Interviewer: The target is the NinB protein from Acinetobacter, possibly just one domain of it. Its sequence is: MDLKQTFVIKSHTDQLRVQDCLSRNREEALENKTPLIVKISTKQEDRSAAQNRLYWKWLNEWSKHIGSDKDSEHFYFKKKFLIGIYNRDDAEFAEMCQAIKQLKNNEQEEYEAIAQHVIRMTSTTKATVAQMSEYLNNIHDFCVLQGKYLEAPDDLRWAVDY

The starting design is a 70-residue minibinder: MKKKKSKKSKSKKTKRLKKLLRVLERLKEQFKKLYKNSDDSSSKKLKEQFKEQQEILERLEKKIKKELKN

Backbone model:
Amino acid sequence: MDLKQTFVIKSHTDQLRVQDCLSRNREEALENKTPLIVKISTKQEDRSAAQNRLYWKWLNEWSKHIGSDKDSEHFYFKKKFLIGIYNRDDAEFAEMCQAIKQLKNNEQEEYEAIAQHVIRMTSTTKATVAQMSEYLNNIHDFCVLQGKYLEAPDDLRWAVDY
Amino acid sequence: MKKKKSKKSKSKKTKRLKKLLRVLERLKEQFKKLYKNSDDSSSKKLKEQFKEQQEILERLEKKIKKELKN
Repeated sequence: MDLKQTFVIKSHTDQLRVQDCLSRNREEALENKTPLIVKISTKQEDRSAAQNRLYWKWLNEWSKHIGSDKDSEHFYFKKKFLIGIYNRDDAEFAEMCQAIKQLKNNEQEEYEAIAQHVIRMTSTTKATVAQMSEYLNNIHDFCVLQGKYLEAPDDLRWAVDY
Repeated sequence: MKKKKSKKSKSKKTKRLKKLLRVLERLKEQFKKLYKNSDDSSSKKLKEQFKEQQEILERLEKKIKKELKN
């Protein structure tokens, strides 16, 4: 049993959610000889790290929903949303995108392969907190329109809230 | 076909090809920076993909230089 759940306690309702989680899982954990361990701290995870964990959680949920794999959907969302965000906000990235567009406009056969390699090499970890928030919100809205609600659990919702 | 292209058409083609060479040179530099800044730059798979991309750019550059000599 590999249960990992984190709660941010701001109210009594949050405490009740912790109690519910413990009640639902305690006996199964004991039967599996993996008793629950509860860690309580006031230290909060770095916002960029929390956004990255949320991103991969959502990729997993989305790829299962459509019968794909996480790496394929990672490429898809970077192509769909992240390239545009970087093109808007990063002058060197924008210059690169313009150069690739000039290659396409001159009907070079290799344009598609070059563009795909750029997308594969483009990193989400270079995004600012604001850029990653926009990226995650775009993914969430897109998936909702496709019939899949991506849940932001209590321990990660703060990472995309403004 | 044995028909010669007009001088104006040849000049336009030469200008376009020279512009493409400048674009390719700039892209090679920009892709090196992108690879250097990637999260998995030490990854074997990403390194292979970067090499493939550089080979594509070199092949295109050679093709265009050959066309310019003709």

Where does it sit?

Designer: Two binder helices and their connecting loop lie against a mostly helical site, from target E92 to K126, that mixes hydrophobic and charged side chains. Residues we discuss numbered up to 70 are the binder's, and higher ones are the target's. All structures and binding effects here are computed, not measured. Each variant is compared with the parent, the best design so far.

Interviewer: Is the interaction likely to be reinforced by V23Y+L34S+S38I?

Designer: No, it is likely to be badly undermined. In the parent's first helix, V23 meets target A99, and L34 rests against M96, V118 and M121. Loop residue S38 grazes M121. The variant has no reliable placement. Tyrosine may crowd the interface and serine may leave a hydrophobic gap, but their effects cannot be separated.

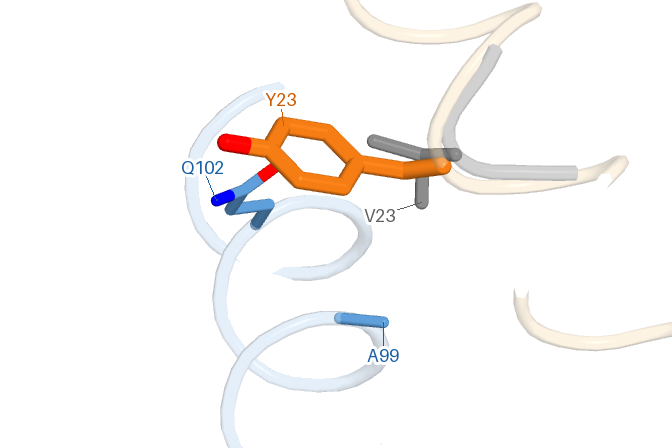
V23Y near target A99 and Q102, overlaid on the parent's pose, with the old side chain gray, the new one orange and target residues blue. Here and below, any dashes link polar atoms that lie close in one sampled model; some don't hold up in repeat predictions, and the text doesn't count them.

Interviewer: Does Q30S+F31G+F50L favour or disfavour binding?

Designer: It strongly disfavours predicted binding, and the placement becomes uncertain. The parent's Q30 touches target M96, F31 covers M96, I100, I114 and V118, and F50 meets M121. All three shrink, probably costing hydrophobic cover, and glycine may also loosen the first helix.

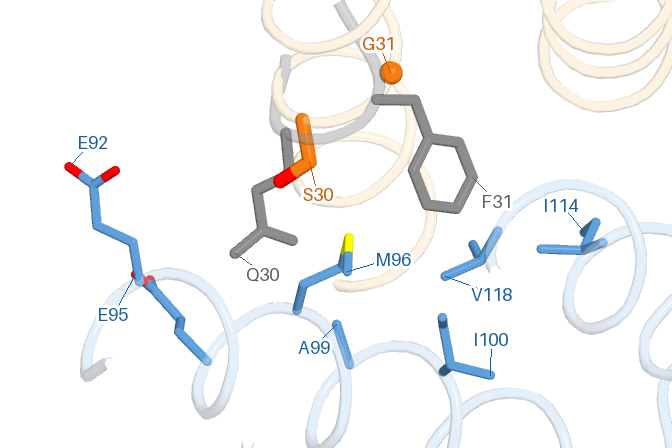
F31G and Q30S overlaid on the parent's pose, near target M96, I100, I114 and V118.

Interviewer: If the parent acquires L34F alone, which way does binding move?

Designer: Sharply downward, most likely. Leucine fits against target M96, V118 and M121, whereas phenylalanine yields no dependable pose. The larger ring may not be accommodated among this parent's side chains.

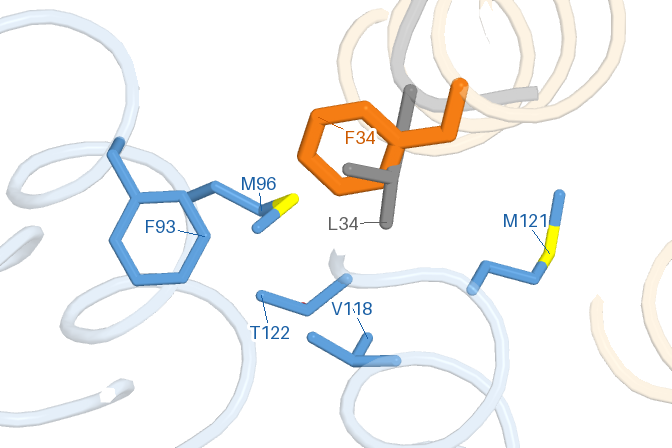
L34F with target F93, M96, V118, M121 and T122.

Interviewer: Is F50H likely to reinforce the interaction?

Designer: No, it likely undermines it. In the second helix, F50 leans on target M121, while histidine only brushes M121 and H117. A smaller, more polar ring probably suits methionine less well, and a new contact between L27 and target I100 does not compensate.

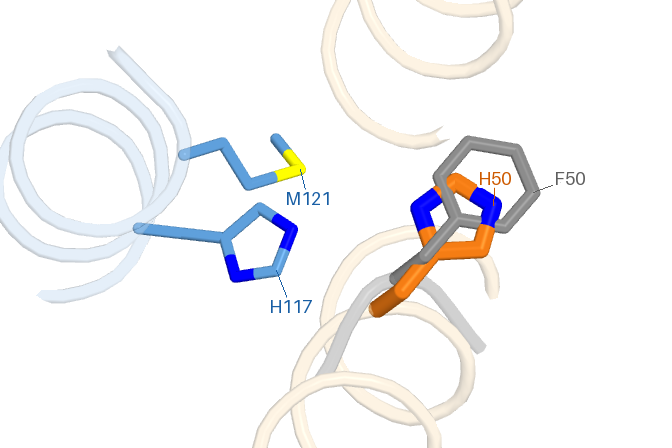
F50H with target H117 and M121.

Interviewer: Does L46I favour or disfavour binding?

Designer: It favours predicted binding, so it joins the parent. Both side chains, in the second helix, only skim target R120 and M121. Binder K45 also approaches R120, a like charge. These contacts do not explain the gain.

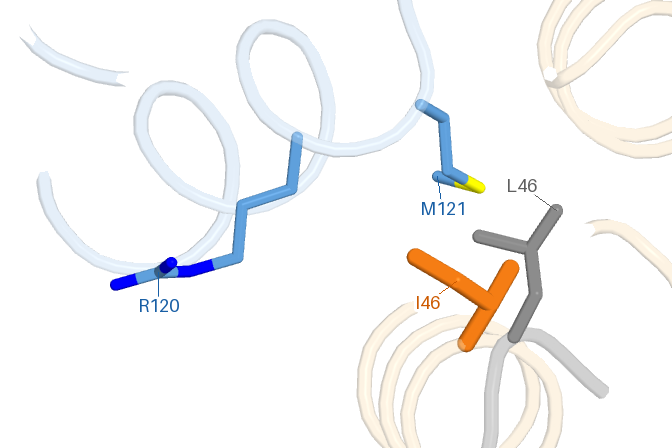
L46I with target R120 and M121.

Interviewer: Suppose the parent acquires Q30I. Where does binding go?

Designer: Far downward, most likely. Glutamine lies against target M96, but with isoleucine the binder finds no convincing position. Branching next to the backbone may fit poorly here, though that is only an inference.

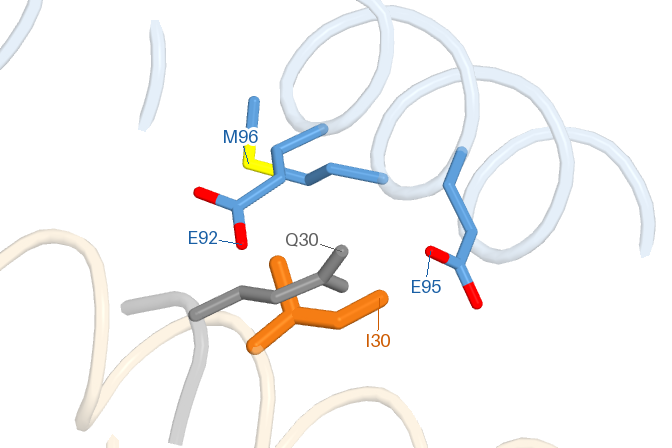
Q30I with target E92, E95 and M96.

Interviewer: Is the interaction likely to be reinforced by Q30L+L34F+E55K?

Designer: Yes, it likely is, and all three carry forward. L30 keeps target M96 and adds E95. F34 retains leucine's partners and reaches F93 and T122, extending the hydrophobic cover. Position 55 has no lasting target contact before or after. The loop gains contact with K126, while L24 loses L103.

Interviewer: How does that square with L34F alone?

Designer: Context evidently matters. L30, one helical turn away, may help seat the ring, but I46 and K55 also differ from that earlier variant.

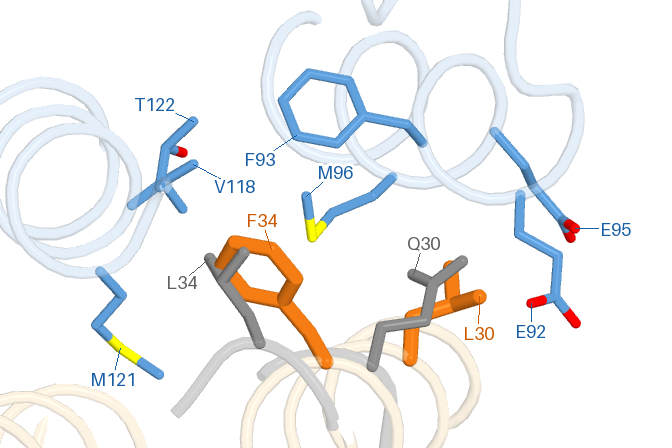
L34F and Q30L with target F93, E95, M96, V118, M121 and T122.

Interviewer: Does Q53V favour or disfavour binding?

Designer: The prediction favours it, and it is kept. Glutamine in the second helix rests against target H117, and valine touches both H117 and I114. A compact nonpolar group plausibly suits that isoleucine. Meanwhile, F31 shifts from M96 and I100 toward M121.

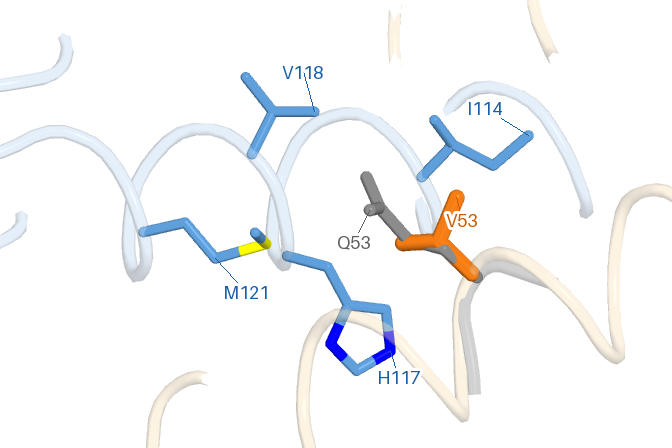
Q53V with target I114, H117, V118 and M121.

Interviewer: With L24R+F31H+Q49D, which way does binding move?

Designer: Steeply downward, most likely, and the pose shifts. L24 gives up target L103 and F31 gives up V118 and M121, with neither replacement finding a steady partner. D49 keeps glutamine's hydrogen bond to H117 and forms a salt bridge with R120, but loses M121. The added charge pairing apparently cannot offset the lost hydrophobic contact.

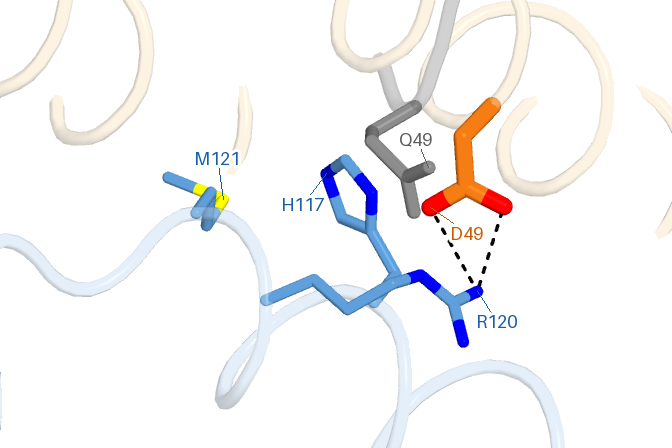
Q49D with target H117, R120 and M121.

Interviewer: Is R16Y+L27K+R59Q likely to reinforce the interaction?

Designer: No, it likely undermines it severely, leaving no trustworthy pose. In the parent, R16 touches target N106, L27 sits against A99 and I100, and R59 grazes E110. Putting lysine's charge on that nonpolar patch is a plausible cause, though this variant does not isolate it.

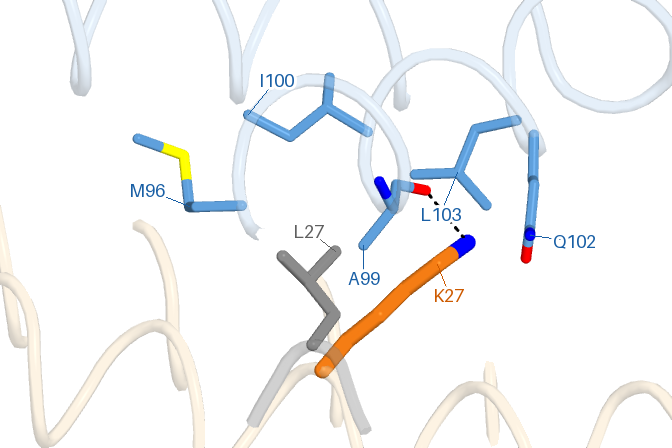
L27K with target M96, A99, I100, Q102 and L103.

Interviewer: Does R16Q favour or disfavour binding?

Designer: Neither, as modelled, so the parent stays. Glutamine drops arginine's contact with target N106, while D39 picks up K126 elsewhere. That first-helix contact with N106 appears dispensable.

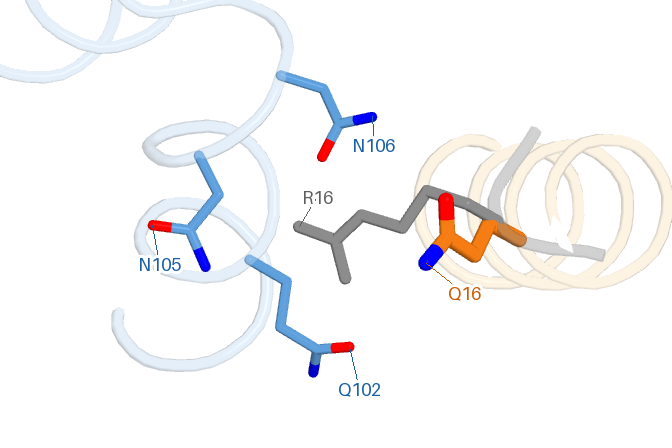
R16Q with target Q102, N105 and N106.

Interviewer: If the parent acquires F31V+D39P+L57I, where does binding go?

Designer: Upward, most likely, and this becomes the parent. Position 31 trades target V118 and M121 for M96. In the loop, proline gives up aspartate's hydrogen bond to T125 and nestles against S123 and K126. I57 touches I114 more lightly than leucine does. F34 loses V118 but gains T122, and F50 gains M121. Valine may leave room for the neighbouring rings, and proline may stiffen the loop, but the credit belongs to the set.

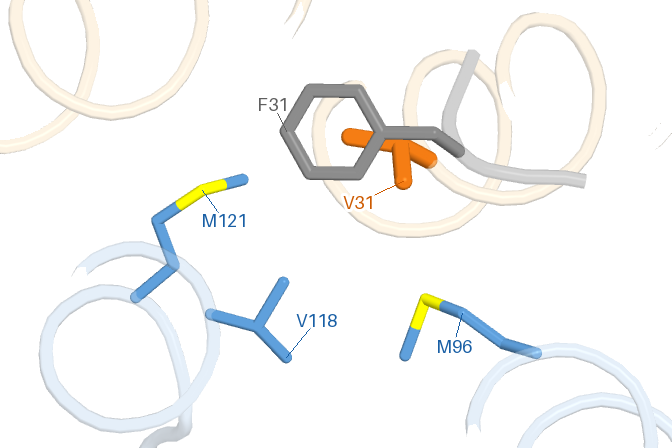
F31V with target M96, V118 and M121.

Interviewer: Is the interaction likely to be reinforced by F50M?

Designer: No, it is likely left as is, and F50 stays. Methionine meets target M121 just as phenylalanine does. Together with the histidine result, this suggests that hydrophobic character matters more here than a ring.

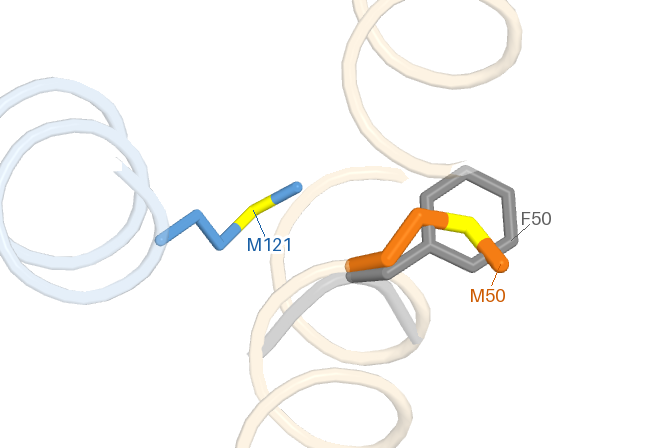
F50M with target M121.

Interviewer: Does L60K favour or disfavour binding?

Designer: Neither, in the prediction, so L60 remains. Late in the second helix, leucine touches target L103, E107 and E110. Lysine loses L103 but keeps both glutamates, forming a salt bridge with E107. The loss and gain may cancel.

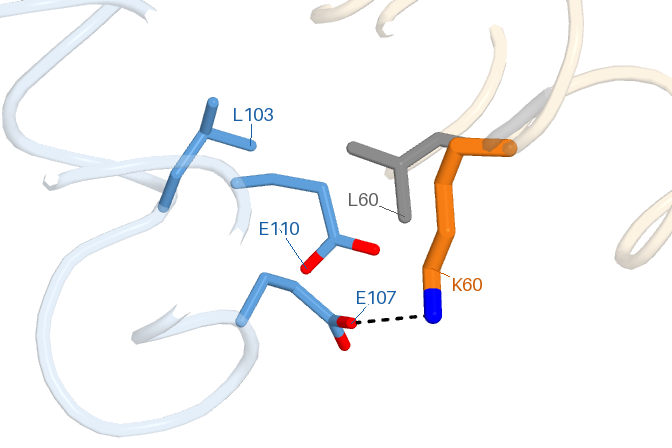
L60K with target L103, E107 and E110.

Interviewer: Which way would L30M+F34Y+K63L move binding?

Designer: Downward, most likely. M30 keeps target E95 and M96, and Y34 keeps F93, M96, M121 and T122. L63 loses lysine's faint touch on E107. Elsewhere, K33 slips from E92, Y35 from M121 and P39 from S123. The binder may sit less snugly near its loop, but no single swap can be blamed.

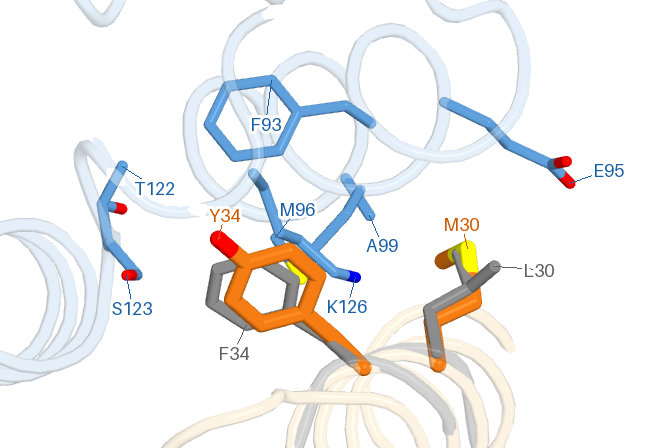
F34Y and L30M with target F93, E95, M96 and T122.

Interviewer: Is F34W likely to reinforce the interaction?

Designer: No, it likely changes little, and F34 stays. Tryptophan keeps target F93 and M96, reaches Y86 and K126, and hydrogen-bonds to T122. However, it leaves M121, as does F50, and Q49 loses some contact with H117. The bigger ring seems to redistribute contact without a net benefit.

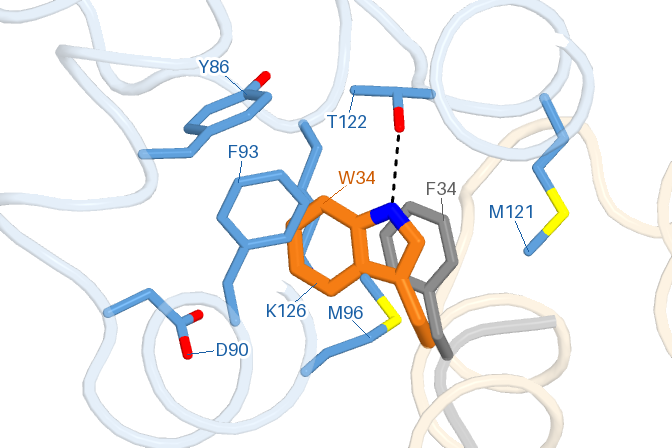
F34W with target Y86, F93, M96, M121, T122 and K126.

Interviewer: Does L30N favour or disfavour binding?

Designer: It is predicted to do neither, and L30 is retained. Asparagine holds target M96 but loses E95, and R26 loses its salt bridge to E95. So position 30 need not be hydrophobic in this parent. Leucine and asparagine both branch farther out than isoleucine, hinting that shape matters.

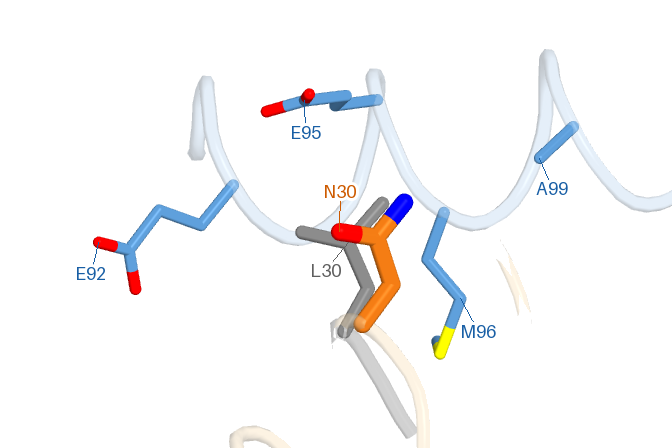
L30N with target E92, E95, M96 and A99.

Interviewer: If the parent acquires Q49S, where does binding go?

Designer: Probably nowhere, so Q49 stays. Serine preserves the hydrogen bond to target H117 and the contact with M121, losing only R120. A short polar side chain appears sufficient.

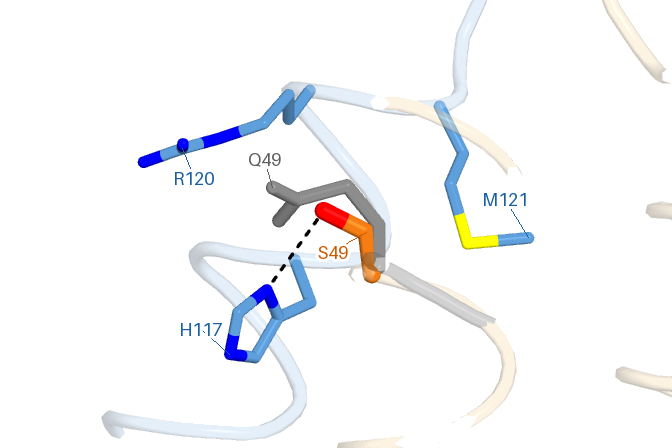
Q49S with target H117, R120 and M121.

Interviewer: Which design is best overall?

Designer: The one carrying Q30L+F31V+L34F+D39P+L46I+Q53V+E55K+L57I. Its predicted binding is far better than the start's, and its interface is confidently modelled. Its sequence is: MKKKKSKKSKSKKTKRLKKLLRVLERLKELVKKFYKNSPDSSSKKIKEQFKEVQKIIERLEKKIKKELKN

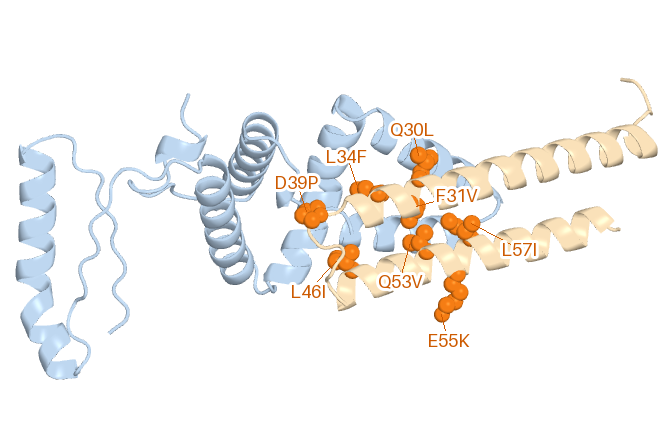
The whole final complex, with the target pale blue, the binder pale orange and side chains that differ from the start as orange spheres.

Interviewer: What does this target want from a binder?

Designer: The predictions favour well-fitted hydrophobic cover. On the first helix, L27 meets target A99 and I100, while L30, V31 and F34 gather around M96, with the ring reaching F93 and M121. On the second, they favour isoleucine at 46, phenylalanine or methionine at 50 against M121, and compact V53 beside I114 and H117.

Polar contacts border that core. R26 and K33 pair with target E95 and E92, and glutamine or serine at 49 hydrogen-bonds to H117. The best design also has proline at 39, beside S123 and K126, while positions 16 and 60 tolerate some change.

The predictions argue against histidine at 50 and isoleucine at 30. Less directly, because the swaps come in groups, they discourage charge at 24 or 27, glycine or histidine at 31, and serine at 34. Extra bulk or another salt bridge guarantees nothing, and an aromatic ring at 34 is favoured only in suitable surroundings.